# Shaping a minibinder against Bacillus subtilis YwmC

A small hydrophobic patch bordered by lysines and amides poses a double problem: a binder must cover the nonpolar surface while leaving the polar groups either paired or in water. Such was the site on YwmC, an uncharacterized protein from Bacillus subtilis, faced here by a 64-residue minibinder. All structures and effects on binding were computed, so they are plausible estimates and not measurements.

Target sequence, possibly one domain of the protein: AEKTETEAKAPANVAVLLDASGSMAKRIDGVSKFNSAKKEISKFASSLPEGTQVKMSVFGSEGNNKNSGKVQSCEAIRNVYGFQSFNEQSFLNSLNTIGPTGWTPIAKALNEAKSSFDQLDAKGEKVVYLLTDGEETCGGNPIKTAKELQKDNITVNVIGFDYKEGYKGQLNAIAKVGGGEYFPAYTQKDVEKIFTQQSLMLSK

Starting binder: MEELLKKMTPEERAVYDYYKAKSPPEFSEPVTVNGVEFPVPISPEMSKEDREFFKELIRDLAKR

Structure prediction before any mutation:
């Protein structure tokens, strides 16, 4: 039975930040981590309530993973899907030419997300999902940046996809300071499970 | 330092554990609060930004 008391809560505003560093080209069960993540992000966004504003940025997608490409790569934050209602075809088209290439500018990606939220006239919760297999490599301090987001009421969740440092590493610290949760994932199925639970939580 | 560890929130402890894991055990820098000196695990290879962020976390904790 429908409950008359459940209306009025504004849908969440969700930013997904996807790691496109060179290590994301590694294959697990025959599929690159990057492609596994893209698929599961699309499924996640499709499952969110109507009216949810979805944004996607990709970081580390340019240059190369050597010192010669570091500056270009560390500046490469691509806002490939701006805050809007989710449309799967438009979303997938935005990602068509992007592949895992470079370095890992997590702090800069978080700052770009913060700027995007600052420009959004949001009524609902503000939530980030950072999906990455590694730690910051571009000199920034993503823990400090996550704290700044938290102070602006932006929750930072982190999915560590095949991330070896675990609960002692940077990704757990980023999530905790960002007011969110660190989710270890080792397979695409783990990522699916995490996003399914998060979609249910955001739908309440 | 042990007393500070006991009063850390889970968030503060996650930060501490991360920076401690990066610091060789013989390296620390002092942070003084109300005349008490706390040895903060600081790697000499830490960036200035990381170093100051971690020291400030310890200062704030010690003041509570």
């Amino acid at each position: 039975a429908e409950k008359t008391e459940t209306e009025a809560k504004a849908p969440a505003n969700v930013a997904v930040l996807l790691d496109a560093s060179g290590s994301m080209a590694k294959r697990i069960d025959g599929v690159s981590k990057f492609n596994s993540a893209k698929k599961e992000i699309s499924k996640f966004a499709s499952s969110l309530p109507e009216g949810t504003q979805v944004k996607m940025s990709v970081f580390g997608s340019e240059g190369n993973n050597k010192n010669s490409g570091k500056v270009q790569s560390c500046e490469a934050i691509r806002n490939v899907y701006g805050f809007q209602s989710f449309n799967e075809q438009s979303f997938l088209n935005s990602l068509n030419t992007i592949g895992p290439t470079g370095w890992t500018p997590i702090a800069k990606a978080l700052n770009e997300a913060k700027s995007s939220f600052d420009q959004l006239d949001a009524k609902g919760e503000k939530v980030v999902y950072l999906l990455t297999d590694g730690e910051e490599t571009c000199g920034g301090n993503p823990i400090k940046t996550a704290k700044e987001l938290q102070k602006d009421n932006i929750t930072v969740n982190v999915i560590g996809f095949d991330y070896k440092e675990g609960y002692k590493g940077q990704l757990n610290a980023i999530a905790k300071v960002g007011g969110g949760e660190y989710f270890p994932a080792y397979t695409q199925k783990d990522v699916e499970k995490i996003f399914t639970q998060q979609s249910l939580m955001l739908s309440k | 330092m042990e007393e500070l560890l006991k009063k850390m929130t889970p968030e503060e402890r996650a930060v501490y554990d991360y920076y401690k894991a990066k610091s060789p055990p013989e390296f620390s820098e002092p942070v003084t609060v109300n005349g008490v000196e706390f040895p903060v695990p600081i790697s000499p290879e830490m960036s200035k930004e990381d170093r100051e962020f971690f020291k400030e976390l310890i200062r704030d904790l010690a003041k509570r």

In the starting model, the binder's second helix set Glu11 against target Lys176, and Ala14 against target Ala173 and Lys176. Its Tyr18 lay over target Ile143, Gly169 and Gln170, hydrogen-bonding to the last. Binder Tyr19 hydrogen-bonded to target Asn141, and binder Lys22 formed a salt bridge with target Glu135. From the binder's third helix, Glu49 touched target Asn141 and paired with target Lys144, Asp50 hydrogen-bonded to target Asn141, and Phe53 covered target Ile143 and Lys144.

Each variant was built from the best design so far, the incumbent, and compared with it. All substitutions were in the binder, and residues belong to the binder unless identified as the target's.

1. The substitutions p.Ala14Leu, p.Val15Leu and p.Asp17Leu were predicted to destabilize the complex greatly. All lay in the second helix, where Ala14 had fitted against target Ala173 and Lys176, Val15 had grazed target Ile143, Ala173 and Val177, and Asp17 had just reached target Lys168. The variant could not be placed reliably. Three leucines may have crowded a closely fitting helix, and the starting design stayed.

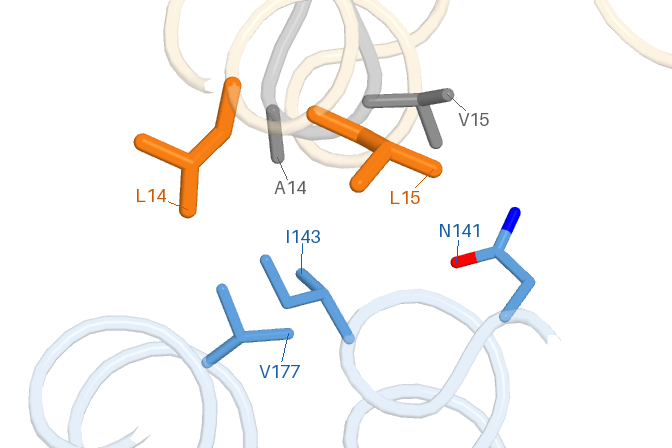
The substitutions p.Ala14Leu and p.Val15Leu, with the old binder laid onto the new pose, old side chains in gray, new ones in orange, and target Asn141, Ile143 and Val177 in blue. Here and below, any dashes link polar atoms that lie close in one sampled model; the discussion ignores those that don't recur across predictions.

2. For p.Glu26Gly with p.Ser47Thr, the call was better predicted binding. Loop position 26 had no lasting target contact before or after. At loop position 47, serine had also lacked one, but threonine rested against target Gly139. Its extra methyl group plausibly suited the backbone that a glycine leaves exposed, although the two substitutions were not separated. Both entered the new incumbent.

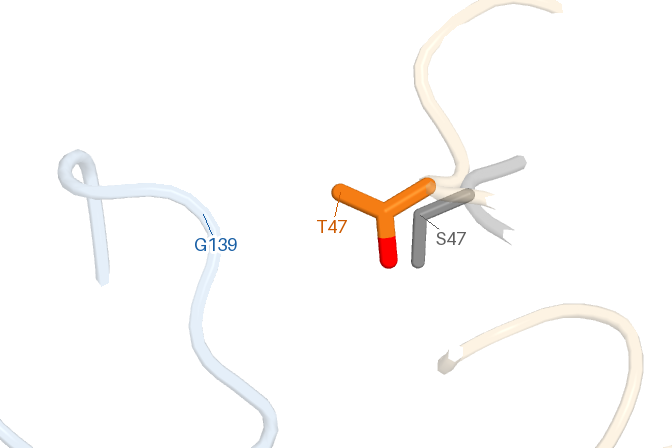
The substitution p.Ser47Thr beside target Gly139.

3. With p.Glu12Asp, p.Pro24Ile and p.Phe27Tyr, modelled binding strength seemed higher than for the incumbent. Neither position 12 in the second helix nor the two loop positions engaged the target, before or after. Elsewhere, Tyr19 recovered its starting hydrogen bond to target Asn141 and settled onto target Ile143, while Phe53 reached target Lys147. The benefit may therefore have been indirect, through better seating of these rings. All three substitutions were carried forward.

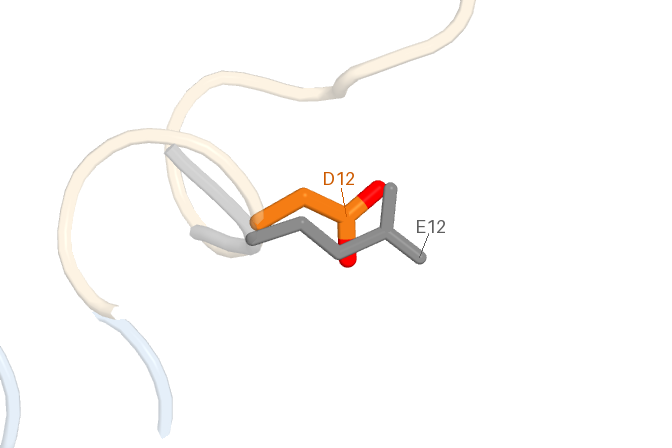
The substitution p.Glu12Asp, with no target residue near enough to draw.

4. Against the incumbent, p.Ile24Pro, p.Val31Ile, p.Thr47Ser and p.Phe54Tyr likely lost slightly on predicted binding. Ser47 only brushed target Gly139, and the other three positions remained off the interface. Tyr19 lost its hold on target Asn141 and Ile143, and Glu49 its salt bridge to target Lys144. Pairing of Lys22 with target Glu135 and a new contact between Phe53 and target Asn141 apparently fell short of compensating.

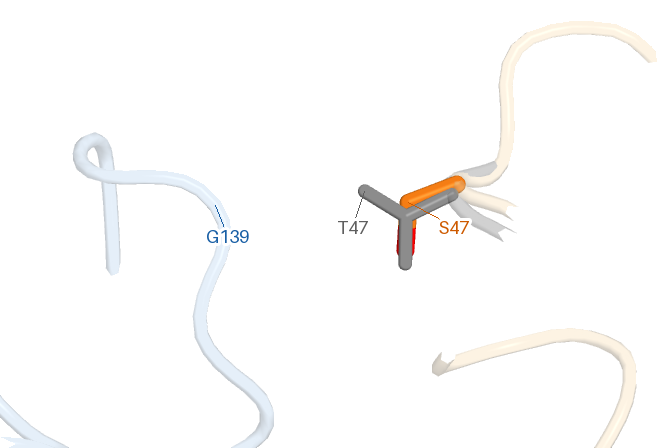
The substitution p.Thr47Ser beside target Gly139.

5. Together, p.Ala21Gly, p.Ile42Thr and p.Leu61Val left the predicted stability of the complex about unchanged. They trimmed side chains in the second helix, a loop and the third helix, none in steady contact with the target in either form. Ala14 slipped off target Ala173 and Phe53 off target Lys147, at no evident cost. The incumbent was kept.

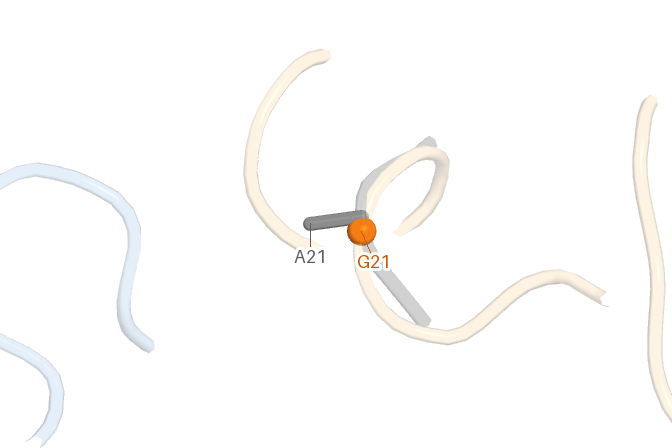
The substitution p.Ala21Gly, with no target residue within drawing distance.

6. For p.Ile42Thr and p.Leu61Val alone, the call was no real difference in predicted binding. Neither position gained a target contact, and the incumbent again stayed. The contacts lost in the preceding variant survived here, which suggested that the flexible glycine at helical position 21 had loosened them.

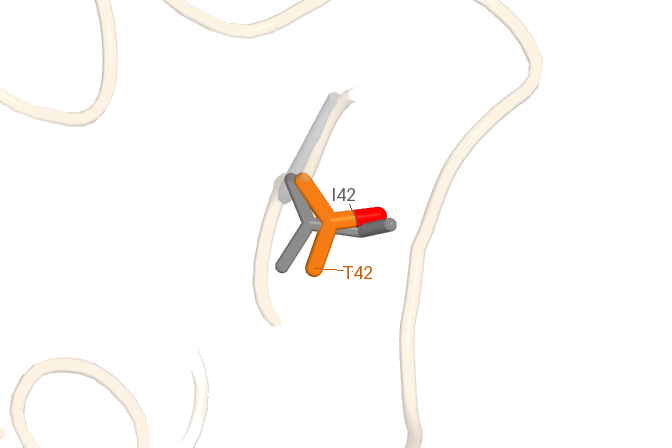
The substitution p.Ile42Thr, with no target residue close enough to show.

7. Computed binding strength for p.Ala14Ser, p.Val15Phe, p.Tyr19Ala and p.Phe53Trp seemed far lower than for the incumbent. No dependable arrangement of the complex emerged. Alanine removed both the ring and the hydroxyl with which Tyr19 had met target Ile143 and Asn141, and serine made the small Ala14 contact polar. Positions 15 and 53, both near target Ile143, grew bulkier. Any of these could have spoiled the fit.

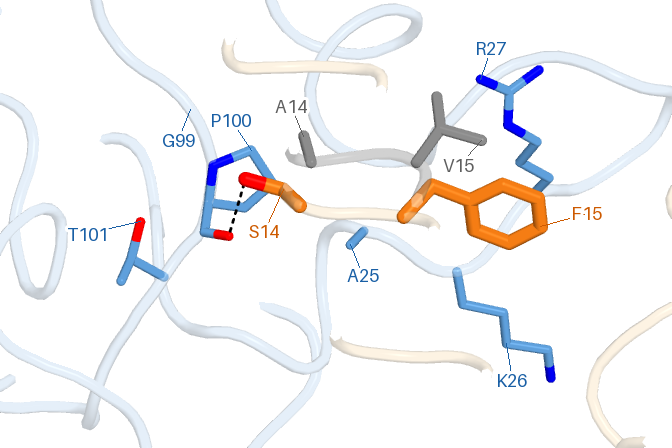
The substitutions p.Ala14Ser and p.Val15Phe, with the old binder overlaid on the new pose, near target Ala25, Lys26, Arg27, Gly99, Pro100 and Thr101.

8. Against the incumbent, p.Tyr18Ser with p.Phe53Gln likely lost heavily on predicted binding. The two rings had converged on target Ile143 from separate helices, with Tyr18 also bonding to target Gln170 and Phe53 lying along target Lys144 and Lys147. With smaller polar groups in their place, the binder's position became uncertain. The hydrophobic centre of the interface had probably been lost, though each ring's share was unresolved.

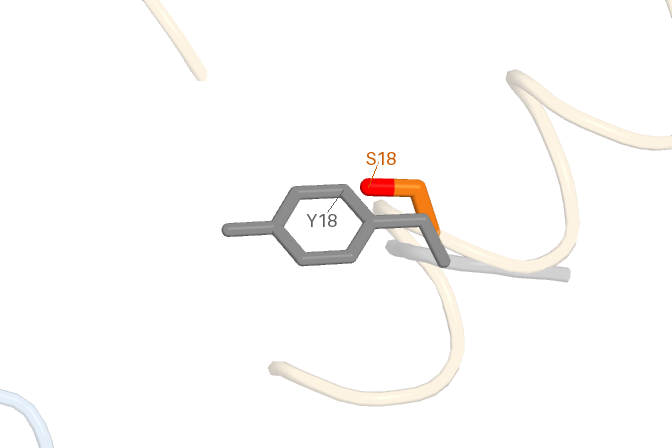
The substitution p.Tyr18Ser, with the old binder overlaid on the new pose and no target residue near enough to draw.

9. The set p.Val15Tyr, p.Tyr19Gln, p.Glu49Gln and p.Phe53Glu was predicted to destabilize the complex severely. It removed two rings from target Ile143, enlarged nearby position 15 and neutralized the partner of target Lys144. No trustworthy docking remained. Glutamate at 53 might seem suited to the target's lysines, but it would presumably cover their hydrocarbon stems and the adjacent isoleucine poorly.

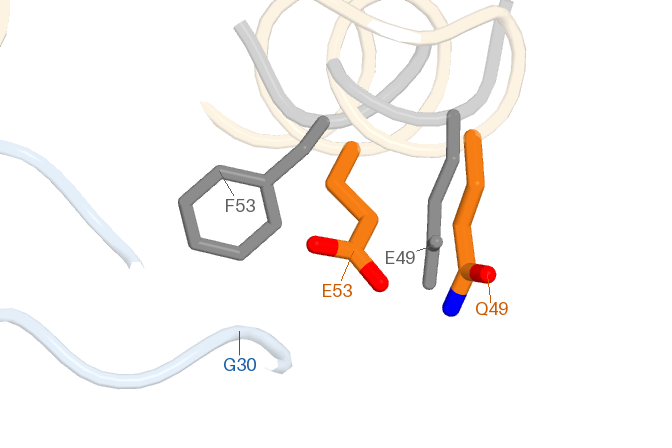
The substitutions p.Phe53Glu and p.Glu49Gln, with the old binder superposed on the new pose and target Gly30 shown.

10. For p.Leu4Phe with p.Thr47Ser, the call was worse predicted binding. Position 4, in the first helix, stayed off the interface. Serine again weakened the contact with target Gly139, and Lys22 again paired with target Glu135 without rescuing the variant. This supported a role for the threonine methyl, although an indirect effect of Phe4 could not be excluded.

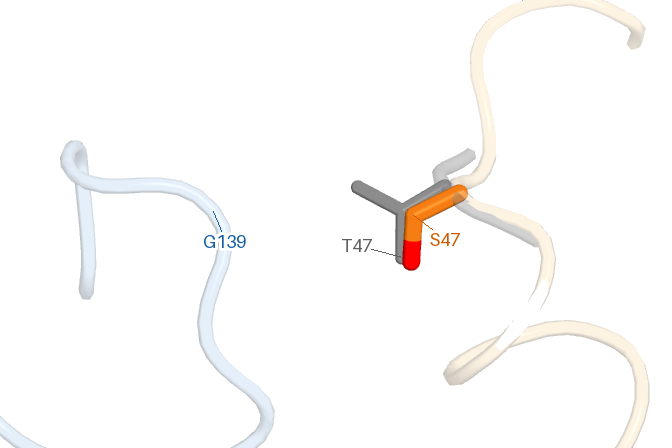
The substitution p.Thr47Ser, shown with target Gly139.

11. With p.Thr47Ser, p.Glu49Ser, p.Asp50Leu and p.Phe53Trp, expected binding strength was far below the incumbent's. The original residues had spanned target Gly139, Asn141, Ile143, Lys144 and Lys147, whereas the variant found no convincing placement. Removing the carboxylates that paired with target Lys144 and Asn141, while enlarging the neighbouring ring, plausibly unseated the third helix.

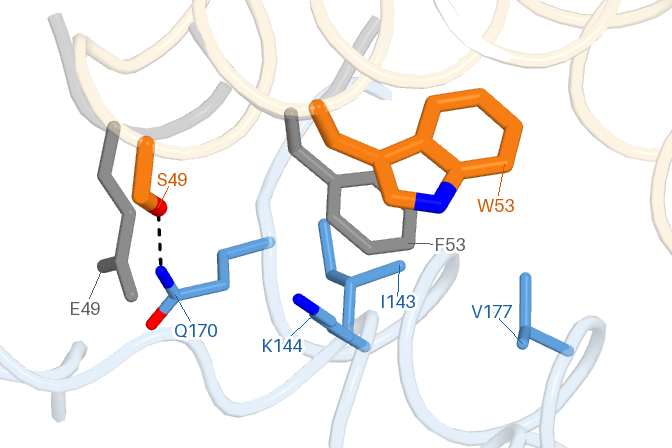
The substitutions p.Phe53Trp and p.Glu49Ser, with the old binder superposed on the new pose, near target Ile143, Lys144, Gln170 and Val177.

12. Against the incumbent, p.Ile42Thr, p.Leu57Val, p.Ile58Met and p.Leu61Val likely won slightly on predicted binding. Val57, in the third helix, made glancing contact with target Lys147, where leucine had made no steady one. The other positions stayed clear. Since the substitutions at 42 and 61 had been neutral as a pair, those at 57 or 58 probably made the difference, though the contacts hardly explained it. All four were carried forward.

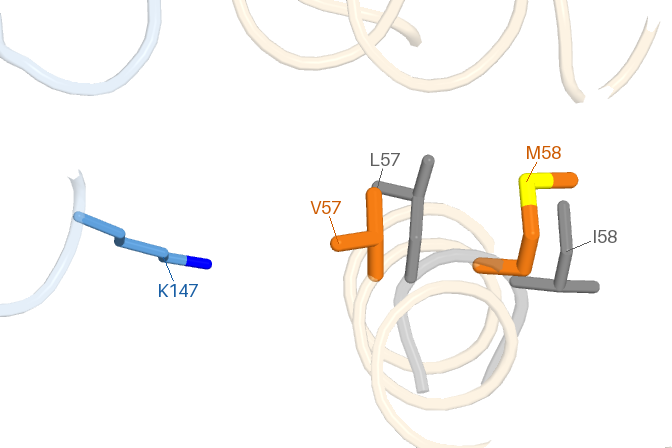
The substitutions p.Leu57Val and p.Ile58Met near target Lys147.

13. The pair p.Ala14Tyr and p.Glu49Met strongly destabilized the modelled complex. Tyr14 kept target Lys176 but lost target Ala173, and Met49 lay against target Gly140 and Asn141 with no charge to offer target Lys144. Glu11 left target Lys176 and Val177, while Tyr18 picked up target Ala173 and lost its hydrogen bond to target Gln170. A bulky ring at 14 may have shifted the second helix, compounding the loss of the salt bridge.

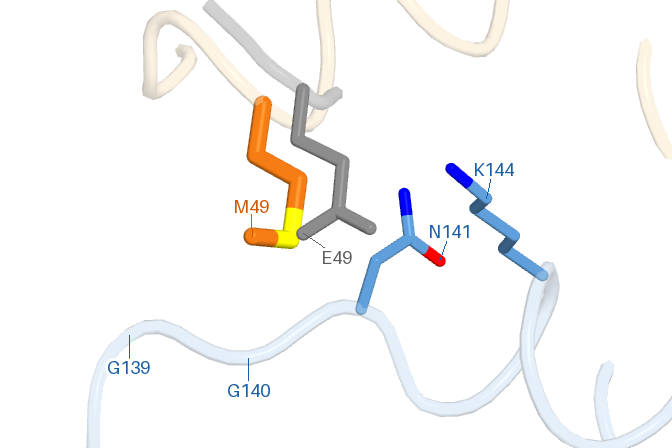
The substitution p.Glu49Met among target Gly139, Gly140, Asn141 and Lys144.

14. For p.Asp17Leu, p.Lys20Ser, p.Ala21Glu and p.Glu45Ser, the prediction was worse binding. Leu17 skimmed target Lys168 as aspartate had, and positions 20 and 45 made no lasting contact. Glu21 gained packing and a salt bridge with that lysine, and Thr47 renewed a lapsed contact with target Gly139. These gains did not explain the result, but exposed salt bridges often add little because water already satisfies both charges.

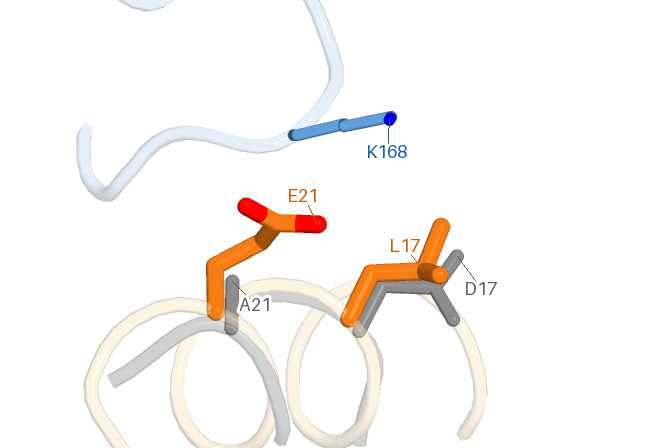
The substitutions p.Ala21Glu and p.Asp17Leu beside target Lys168.

15. Modelled binding strength for p.Glu11Phe, p.Ala14Tyr and p.Glu49Leu seemed much lower than for the incumbent. Glu11 had lain along target Lys176 and Val177, Ala14 against target Ala173 and Lys176, and Glu49 had paired with target Lys144. The new arrangement was too uncertain to interpret. Larger or more hydrophobic groups were presumably a poor exchange for a compact methyl and two acids beside the target's lysines.

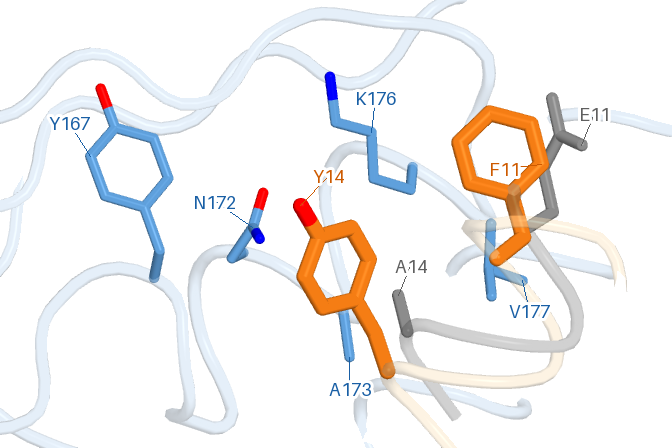
The substitutions p.Ala14Tyr and p.Glu11Phe with target Tyr167, Asn172, Ala173, Lys176 and Val177.

16. Against the incumbent, p.Ala21Glu, p.Val36Lys and p.Asp50Gly likely lost on computed binding. Glu21 only grazed target Lys168 this time, and position 36, in the second strand, stayed off the interface. Gly50 gave up the hydrogen bond to target Asn141, and packing lapsed between Glu49 and target Lys144 and between Glu11 and target Val177. Glycine may have both removed an anchor and loosened the third helix.

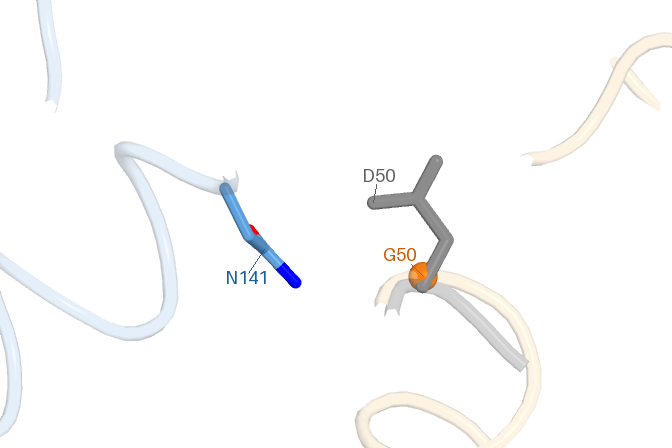
The substitution p.Asp50Gly beside target Asn141.

17. The substitutions p.Asp50Asn and p.Phe53Tyr were predicted to destabilize the complex. Asn50 brushed target Gly140 and Asn141 without the former hydrogen bond, and Tyr53 retained target Ile143 and Lys144 but not target Lys147. Glu49 separated from target Lys144, while Glu11 abandoned target Lys176 for a salt bridge with target Lys147. Even one lost charge and one added hydroxyl evidently sufficed to rearrange the polar contacts.

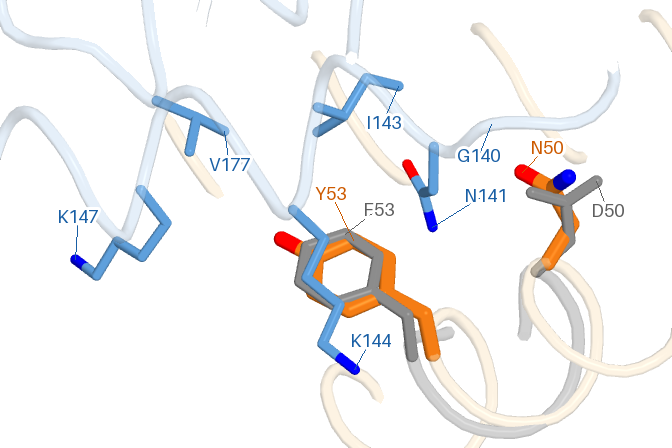
The substitutions p.Phe53Tyr and p.Asp50Asn with target Gly140, Asn141, Ile143, Lys144, Lys147 and Val177.

18. For p.Val36Lys, p.Lys48Glu and p.Asp50Glu, the call was far worse predicted binding. Glu50 touched target Asn141 but no longer hydrogen-bonded to it, and Glu11 came off target Lys176. With the charge at 50 preserved, the extra methylene may have misplaced the carboxylate. Positions 36 and 48 made no steady target contact, but their altered charges could also have contributed.

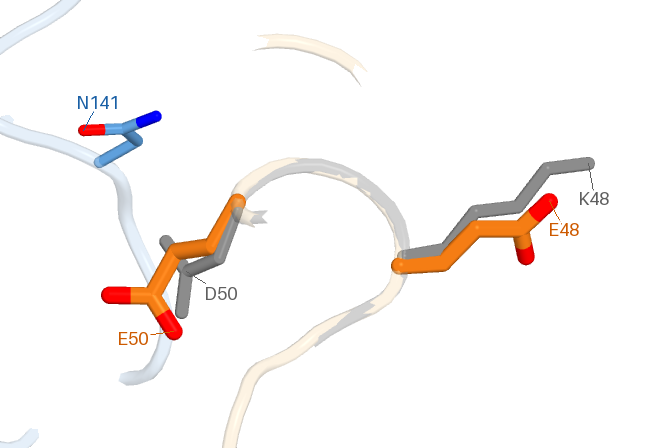
The substitutions p.Asp50Glu and p.Lys48Glu near target Asn141.

19. Against the incumbent, p.Ile24Pro with p.Ala62Leu likely tied on predicted binding. Neither the loop position nor the end of the third helix engaged the target, before or after. The tie suggested that Ile24 was not essential to the gain in variant 3, unless Leu62 masked a loss. Neither substitution was kept.

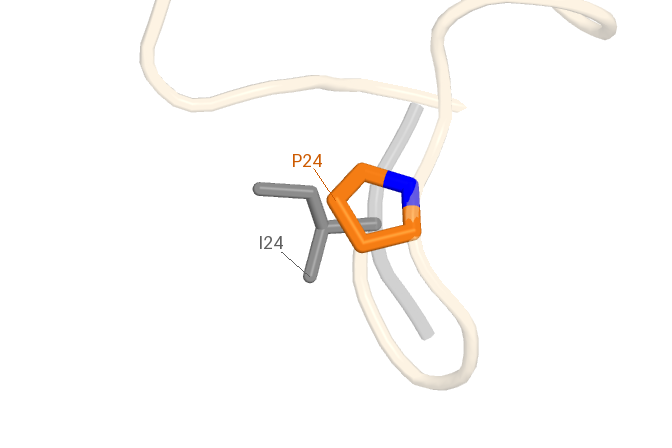
The substitution p.Ile24Pro, with no target residue close enough to draw.

The best design overall was variant 12, which had a confidently modelled interface and was predicted to bind far better than the start. It carried p.Glu12Asp, p.Pro24Ile, p.Glu26Gly, p.Phe27Tyr, p.Ile42Thr, p.Ser47Thr, p.Leu57Val, p.Ile58Met and p.Leu61Val.

Final binder: MEELLKKMTPEDRAVYDYYKAKSIPGYSEPVTVNGVEFPVPTSPEMTKEDREFFKEVMRDVAKR

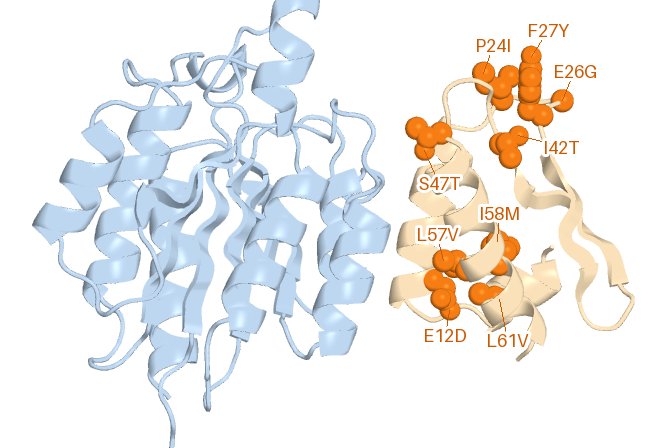
The whole final complex, with the target in pale blue, the binder in pale orange and side chains that differ from the start as orange spheres.

The predictions favored an aromatic cover for target Ile143, supplied by binder Tyr18, Tyr19 and Phe53, with the two tyrosines also hydrogen-bonding to target Gln170 and Asn141, respectively. Around it they favored a small alanine at 14 against target Ala173, glutamate at 11 along target Lys176 and Val177, glutamate at 49 paired with target Lys144, and a short aspartate at 50 bonded to target Asn141. Threonine seemed preferable to serine at 47, although its contact with target Gly139 was not steady in the final model.

Because substitutions came in groups, these preferences remained inferences. The predictions disfavored variants that added bulk at 14 or 15, removed or altered the central rings, or replaced the acids at 49 and 50, even with close relatives, and extra salt bridges at the rim did not offset such changes or others. They favored keeping the central contact residues intact and adjusting the loops and helix positions around them.